Interface mutations in a nanobody designed against a putative phage head-tail adaptor

The starting design was a 124-residue nanobody (VHH) that sat with its CDR3 along a strand of the target, a putative phage head-tail adaptor. All structures and outcomes described here were computed, and none was measured at the bench. Numbering is sequential along each chain and follows no antibody scheme.

Target: MAECRLNERIIIEELAIIQNSNGFEEEKWHEYYRCWSSFKKVKGSKFIAAKADNAENIVTFTIRYCNKVKILLDIEAINKFRINFKGHYYKLEYVDDYDQGHEWVDLKAKIIS

Starting design: EVQLLESGGGLVQPGGSLRLSCAASGFTFDFYFMSWVRQAPGKGPEWVSGIHFHGDTTYYARSVEGRFTISRDNSKNTLYLQMNSLRAEDTAVYYCAKGQPGIIWTNLGGVDHRGQGTLVTVSS

The predicted pose of the binder on its target:
């Protein structure tokens, strides 16, 4: 699978706290980076039977590394971003830069629903 | 350690212009939404303008929109505020401000560090 076919479009959205026209603060999600990804969902009850409830809910979006995704490797910043995929939102849990090679990045996420 | 060093303030006549600069260090500058806040004598602080990490989106308080332009140069870790058509009510100490990484904020609640400020006086 490498083999990674980047055939799924995603929008990485960032959190904004903006004063609205009434003077009150609103949380809004703005498009940060729109990119192609390879999507992988954990499948099979055997993987689930490993008692990794968190792993059962984890999906992976693999994308190319670029300067815009560098911030997602920051542990303090990651909670300010989410993934919009086909109208469903995913909370980022963990981001992996394979051997720090700056080629491919795995975005490990959970559906918010 | 975070350092924010403002400069460029001074005395200017109404209708005049000034350009403020802020030299930033001690953090990864291009991860942060940056803002200018100001505090007039005897008044509370006011958020003035902000700019996204990559410099492509800018935000302004209504009181300065159309007169002030925020910009940044991430290669120099520097934030700027071009102030045109200055008015007496723009007299204040202007502060360069940062918040948490990765978040956009257009309010004072987003500030976690600011510099010592630079004084702008608009007087005839």
């Amino acid at each position: 699978m490498a083999e990674c076919r980047l055939n799924e479009r995603i929008i990485i959205e960032e959190l904004a706290i903006i004063q609205n026209s009434n003077g009150f603060e609103e949380e809004k999600w703005h498009e940060y980076y729109r990119c192609w990804s390879s999507f992988k969902k954990v499948k099979g009850s055997k993987f689930i039977a490993a008692k990794a409830d968190n792993a059962e809910n984890i999906v992976t979006f693999t994308i190319r590394y670029c300067n815009k995704v560098k911030i997602l490797l920051d542990i303090e910043a990651i909670n300010k971003f989410r993934i919009n995929f086909k109208g469903h939102y995913y909370k980022l849990e963990y981001v992996d830069d394979y051997d720090q090679g700056h080629e491919w990045v795995d975005l490990k996420a959970k559906i918010i629903s | 350690e975070v350092q924010l060093l403002e400069s460029g303030g001074g005395l200017v006549q109404p209708g005049g212009s000034l350009r403020l600069s802020c030299a930033a260090s001690g953090f990864t500058f291009d991860f942060y939404f940056m803002s200018w806040v100001r505090q007039a004598p005897g008044k509370g602080p006011e958020w003035v303008s902000g700019i996204h990490f990559h410099g492509d989106t800018t935000y302004y308080a209504r009181s300065v929109e159309g007169r002030f332009t925020i910009s940044r140069d991430n290669s120099k870790n520097t934030l700027y505020l071009q102030m045109n058509s200055l008015r007496a009510e723009d007299t204040a100490v202007y502060y360069c401000a940062k918040g948490q990484p990765g978040i956009i904020w257009t309010n004072l609640g987003g500030v976690d560090h600011r510099g010592q400020g630079t004084l702008v006086t608009v007087s005839s």

In CDR3, Ile104 and Thr106 hydrogen-bonded to the target backbone at Leu15, Ile17 and Gln19. Binder Ile103 lay against target Leu15, Ile17 and Lys80, binder Pro101 met a target loop, and binder Asn107 hydrogen-bonded to target Glu25. From CDR2, His52, Phe53 and His54 gathered around target Glu14 and Tyr32, while Phe31 of CDR1 rested on target Lys70, Ile71 and Asp74. Each round was compared with the reference, meaning the best design up to that point.

Round 1 introduced G110R in CDR3, and predicted binding moved upward. The glycine had made no steady contact, whereas the arginine lay against target Ile17 and formed a salt bridge with Glu25. A long side chain with a positive tip plausibly suited this pairing of a hydrophobic residue and an acid. The variant became the reference.

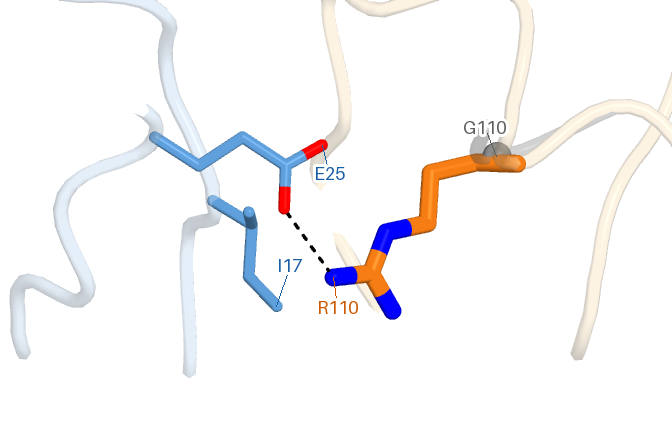
G110R is shown with target Ile17 and Glu25, with the old residue in gray, the new side chain in orange and target residues in blue. In every panel, a dashed line is a polar contact in that particular model; some don't hold up in repeat predictions, and the text doesn't count them.

Round 2 tested R110Q, which in silico left affinity about the same. Glutamine gave up the salt bridge to target Glu25 and only grazed Ile17, suggesting that the charge was not essential to the advantage over glycine. The reference kept Arg110.

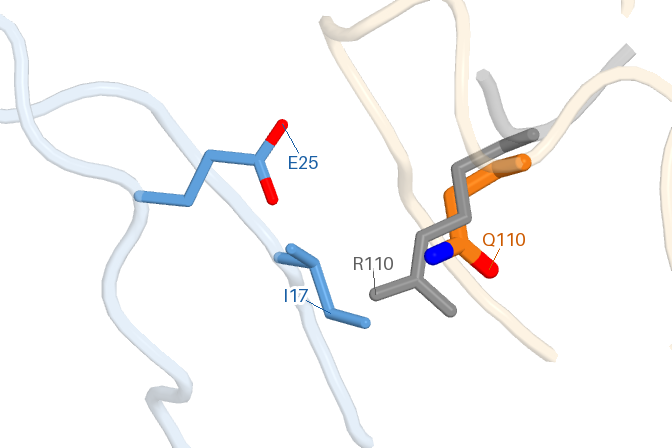
R110Q is shown with target Ile17 and Glu25.

In round 3, Y59R in CDR2 was predicted to reduce affinity sharply. Binder Tyr59 had only brushed target His30, and the variant could not be placed reliably on the target. So light a contact did not explain so large a loss. Tyr59 was retained.

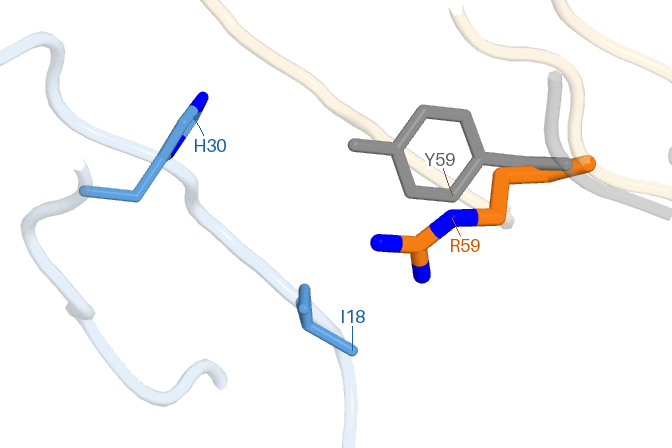
Y59R is shown near target Ile18 and His30.

In round 4, N107D probably impaired recognition of the target, according to the model. Binder Asn107 had rested against target Glu25, and aspartate kept that contact but put a negative charge beside the acid. Binder Ile103 also lost its contact with target Leu15. Charge repulsion was the likely cause, and the mutation was dropped.

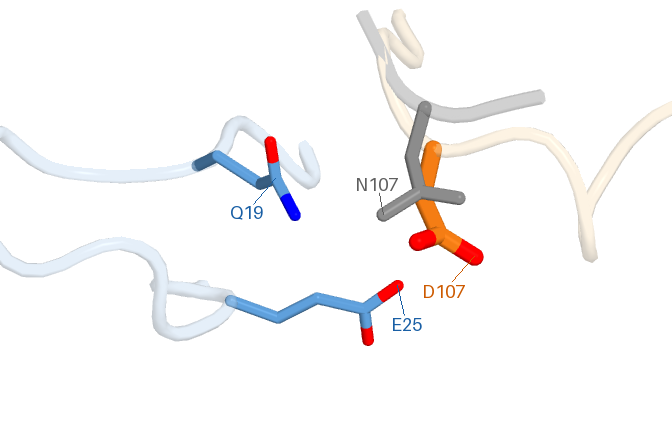
N107D is shown with target Gln19 and Glu25.

Round 5 produced the Y59K variant, whose computed affinity was far lower than that of the reference. As with arginine, replacing the tyrosine near target His30 left no dependable binding geometry. The site may disfavor positive charge, or the ring may support the nanobody's own structure, but the contacts did not settle this. The reference stood.

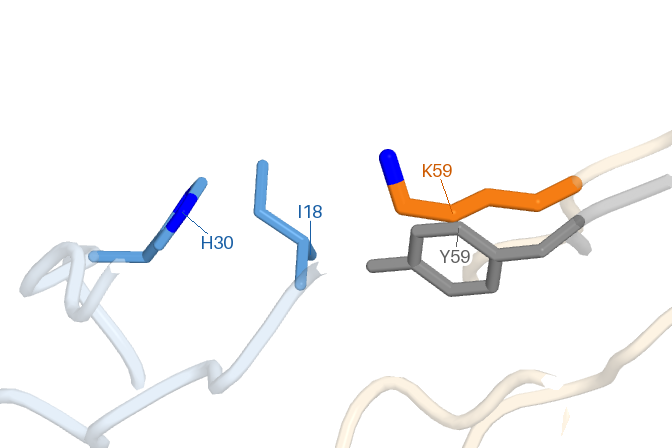
Y59K is shown near target Ile18 and His30.

With H54D and R110Y together in round 6, the complex was expected to be less stable. Binder position 54 exchanged its hydrogen bond and packing with target Tyr32 for a salt bridge to Lys68. Binder Tyr110 still met target Ile17 but could not form the salt bridge to Glu25, and binder Tyr59 gained contact with target Ile18. The gains apparently did not cover the losses, though neither mutation could be blamed individually. Neither was kept.

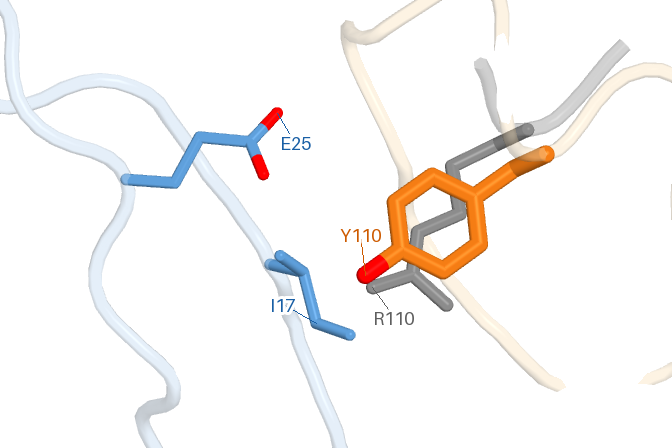
R110Y is shown with target Ile17 and Glu25.

After N107R in round 7, modelled binding fell steeply. Asparagine had lain against target Glu25, and although arginine offered that acid an opposite charge, the variant had no well-defined position on the target. Arginine may have been too large for the site. Asn107 stayed in the reference.

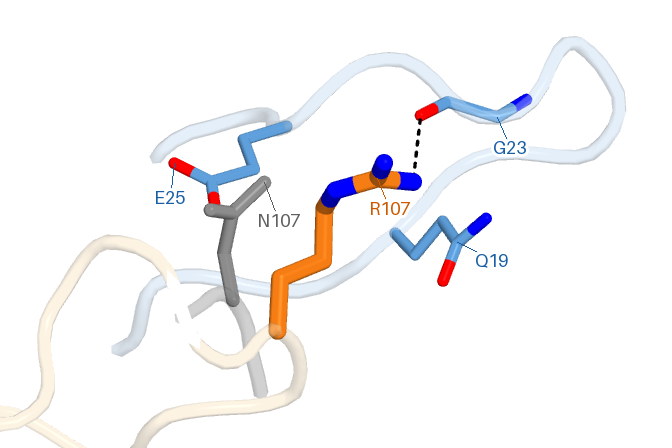
N107R is shown with target Gln19, Gly23 and Glu25.

Round 8 combined P101L and W105S in CDR3, which in silico lowered affinity greatly. Binder Pro101 had sat against target Glu76 and Ala77, while binder Trp105 had only skimmed target Ile17. No trustworthy arrangement emerged for the variant, and this round alone could not separate the two effects. Both mutations were discarded.

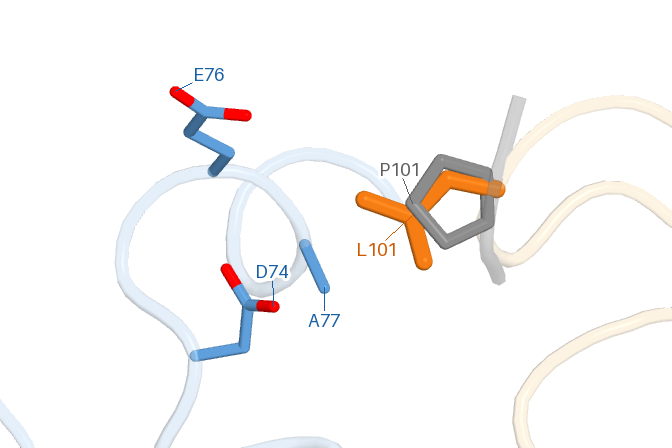
P101L is shown with target Asp74, Glu76 and Ala77.

In round 9, H52Y was predicted to weaken affinity severely. Binder His52 had hydrogen-bonded to target Glu14 and nestled against both that residue and Tyr32, whereas the variant's placement was uncertain. The longer tyrosine perhaps could not fit where the compact imidazole made its bond. His52 was retained.

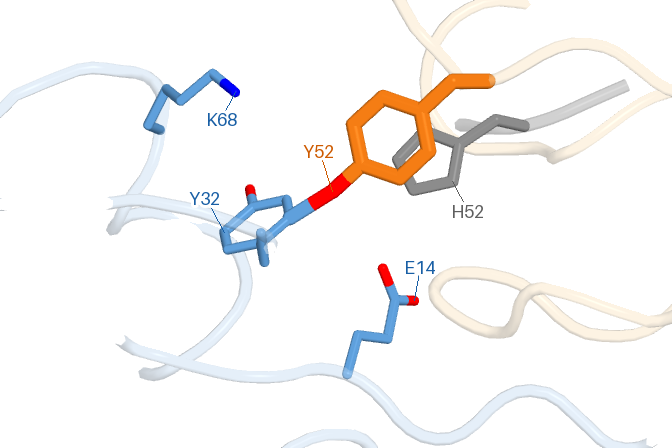
H52Y is shown with target Glu14, Tyr32 and Lys68.

Round 10 tested P101L alone, and by the model's estimate it probably impaired recognition to a large degree. The fit of proline against target Glu76 and Ala77 again gave way to an unreliable structure, so this mutation was damaging even without W105S. Proline's rigid ring may have held CDR3 in shape. The reference was unchanged.

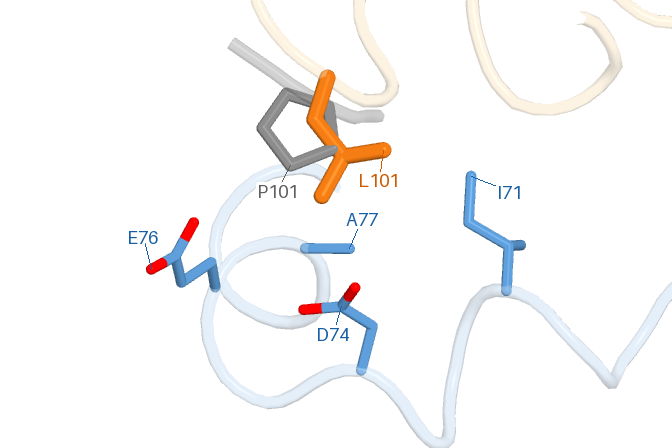
P101L is shown with target Ile71, Asp74, Glu76 and Ala77.

The round 11 variant carried H52V and I104E, and its predicted affinity was far lower. Binder Ile104 had lain on target Glu14 and Ala16, but the new contacts could not be assigned with confidence. Valine could not replace the histidine's hydrogen bond to Glu14, and glutamate would presumably have brought a like charge near the same acid. Either could have contributed, and both were dropped.

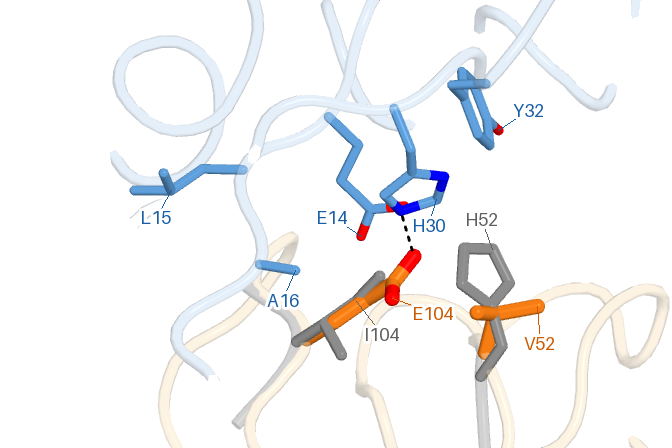
I104E and H52V are shown with target Glu14, Leu15, Ala16, His30 and Tyr32.

Once the binder acquired I104M in round 12, the modelled complex was much less stable. Methionine kept contact with target Ala16 and reached Ile18, but left Glu14. Its backbone still paired with target Ile17 but no longer with Leu15, which also lost contact with binder Ile103. The β-branched isoleucine, which favors extended backbones, may have supported the strand pairing better, and it was retained.

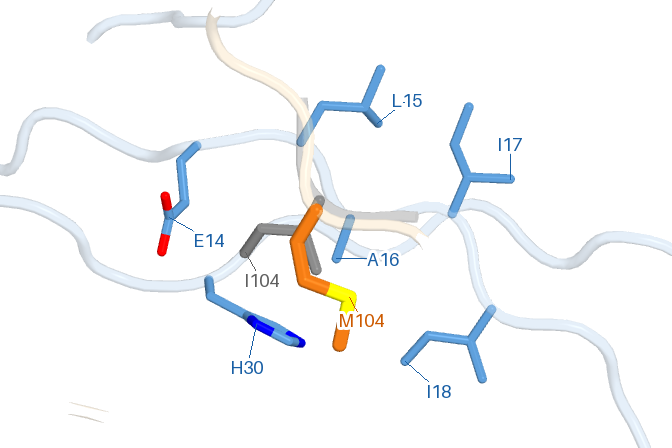
I104M is shown with target Glu14 through Ile18 and His30.

Following W105K in round 13, computed binding moved far downward. Binder Trp105 had made only glancing contact with target Ile17, yet the lysine variant could not be positioned with any certainty. The interface contacts did not account for this, although the indole may have braced CDR3 itself. The mutation was not carried forward.

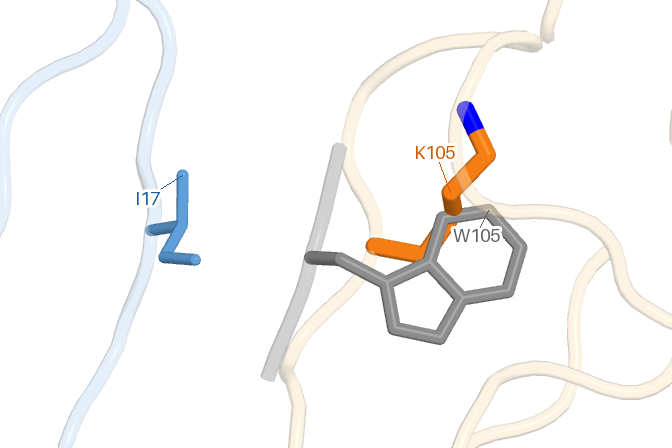
W105K is shown with target Ile17.

Round 14 paired F53R with N107S, which in silico raised affinity. Binder Arg53 kept the phenylalanine's contacts with target Tyr32 and Ile71, reached Phe81 and added a salt bridge to Glu14. Where Asn107 of the reference had simply leaned on target Glu25, serine also hydrogen-bonded to it and touched Gln19. Each mutation thus gave a target acid a polar partner, but neither was tested alone, so the gain belonged to the pair. Both entered the reference.

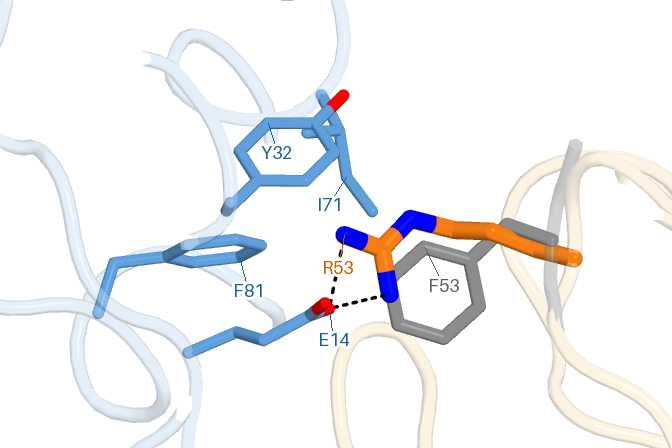
F53R is shown with target Glu14, Tyr32, Ile71 and Phe81.

In round 15, I104Y was predicted to reduce affinity greatly. Tyrosine preserved the backbone pairing and the contacts with target Glu14 and Ala16, and extended to Ile18 and His30. However, binder Arg53 lost target Phe81, and binder Ser107 lost target Gln19. The bulky ring may have gained local contact at the expense of the wider fit. The reference kept Ile104.

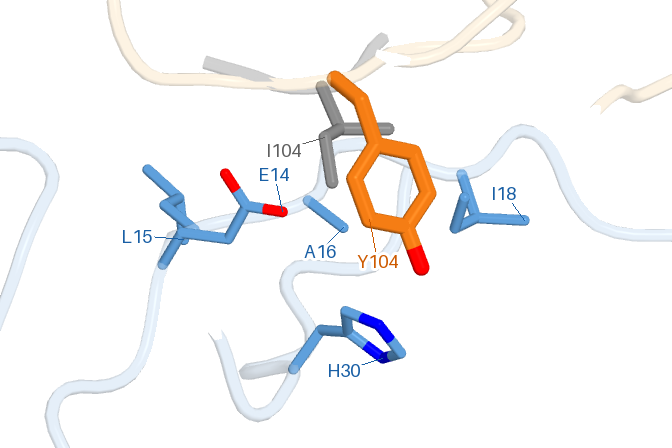
I104Y is shown with target Glu14, Leu15, Ala16, Ile18 and His30.

In round 16, the model indicated that I103L probably enhanced recognition. Leucine met target Leu15, Ile17 and Lys80 just as isoleucine had, while the backbone of binder Pro101 gained a hydrogen bond to that lysine. Moving the side-chain branch outward may have let the loop settle more favorably. This variant became the reference.

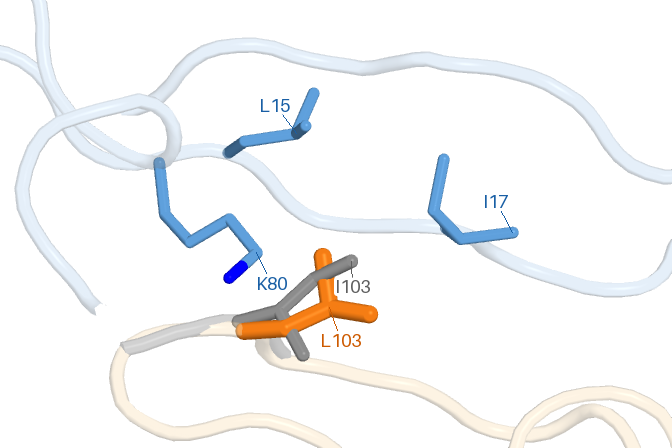
I103L is shown with target Leu15, Ile17 and Lys80.

The round 17 variant carried P101Y and R110F, and its computed affinity was far lower. In the reference, Pro101 had engaged target Glu76, Ala77 and Lys80, and Arg110 had spanned target Ile17 and Glu25. The variant yielded no reliable binding mode. Given round 10, loss of the proline was a plausible cause, though R110F could also have contributed. Neither was kept.

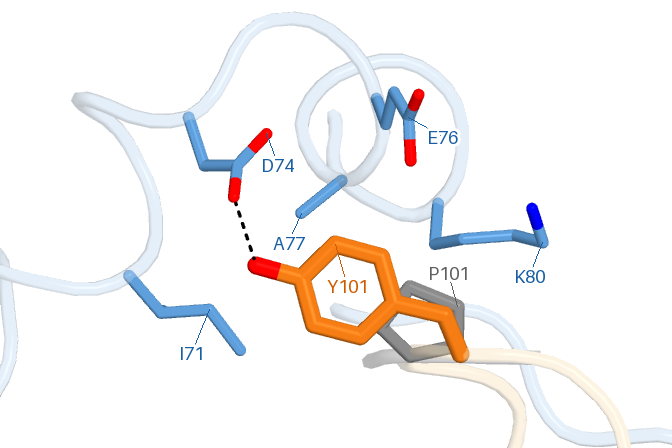
P101Y is shown with target Ile71, Asp74, Glu76, Ala77 and Lys80.

With F31N in round 18, the complex was expected to be about as stable as before. Binder Phe31 had covered target Lys70, Ile71 and Asp74, whereas asparagine touched Ile71 and hydrogen-bonded to Asp74. The polar bond seemed to offset the reduced packing. The reference kept Phe31.

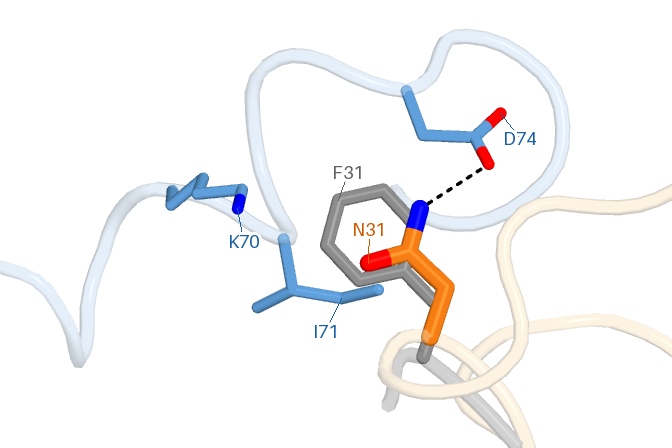
F31N is shown with target Lys70, Ile71 and Asp74.

The best design overall was that of round 16, carrying F53R, I103L, N107S and G110R. It ranked far above the starting design in predicted binding, and its interface was modelled with confidence.

Final design: EVQLLESGGGLVQPGGSLRLSCAASGFTFDFYFMSWVRQAPGKGPEWVSGIHRHGDTTYYARSVEGRFTISRDNSKNTLYLQMNSLRAEDTAVYYCAKGQPGLIWTSLGRVDHRGQGTLVTVSS

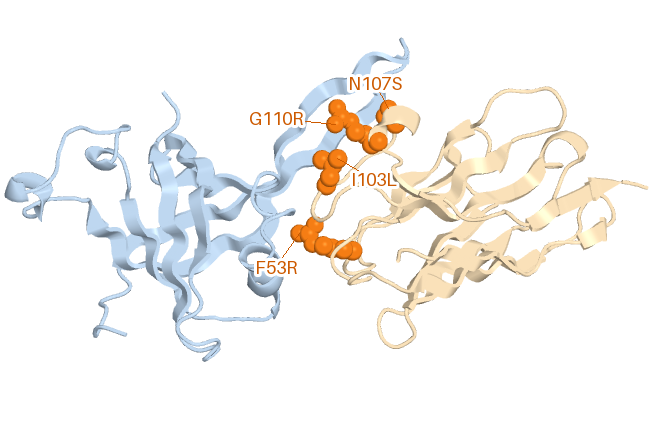
The final complex is shown with the target in pale blue, the binder in pale orange and the side chains that differ from the start as orange spheres.

Against this target, the predictions favored a CDR3 whose backbone paired with the strand from Leu15 to Gln19. On the binder, that meant proline at 101, leucine in preference to isoleucine at 103, and isoleucine at 104, alongside the unvaried Thr106. They also favored polar partners for the target's acids. Target Glu14 was best served by binder His52 and Arg53, and target Glu25 by a small, neutral Ser107 and a long Arg110, although Arg53 and Ser107 were supported only as a pair. Binder His54 supplied a ring and a hydrogen bond to target Tyr32. There was latitude at binder position 110 for glutamine and at 31 for asparagine.

The predictions disfavored aspartate or arginine at binder position 107, methionine or tyrosine at 104, tyrosine at 52 and every variant that lacked Pro101. They also disfavored the basic residues tried in place of binder Tyr59 and Trp105, so an aromatic residue with little target contact was not necessarily free to change.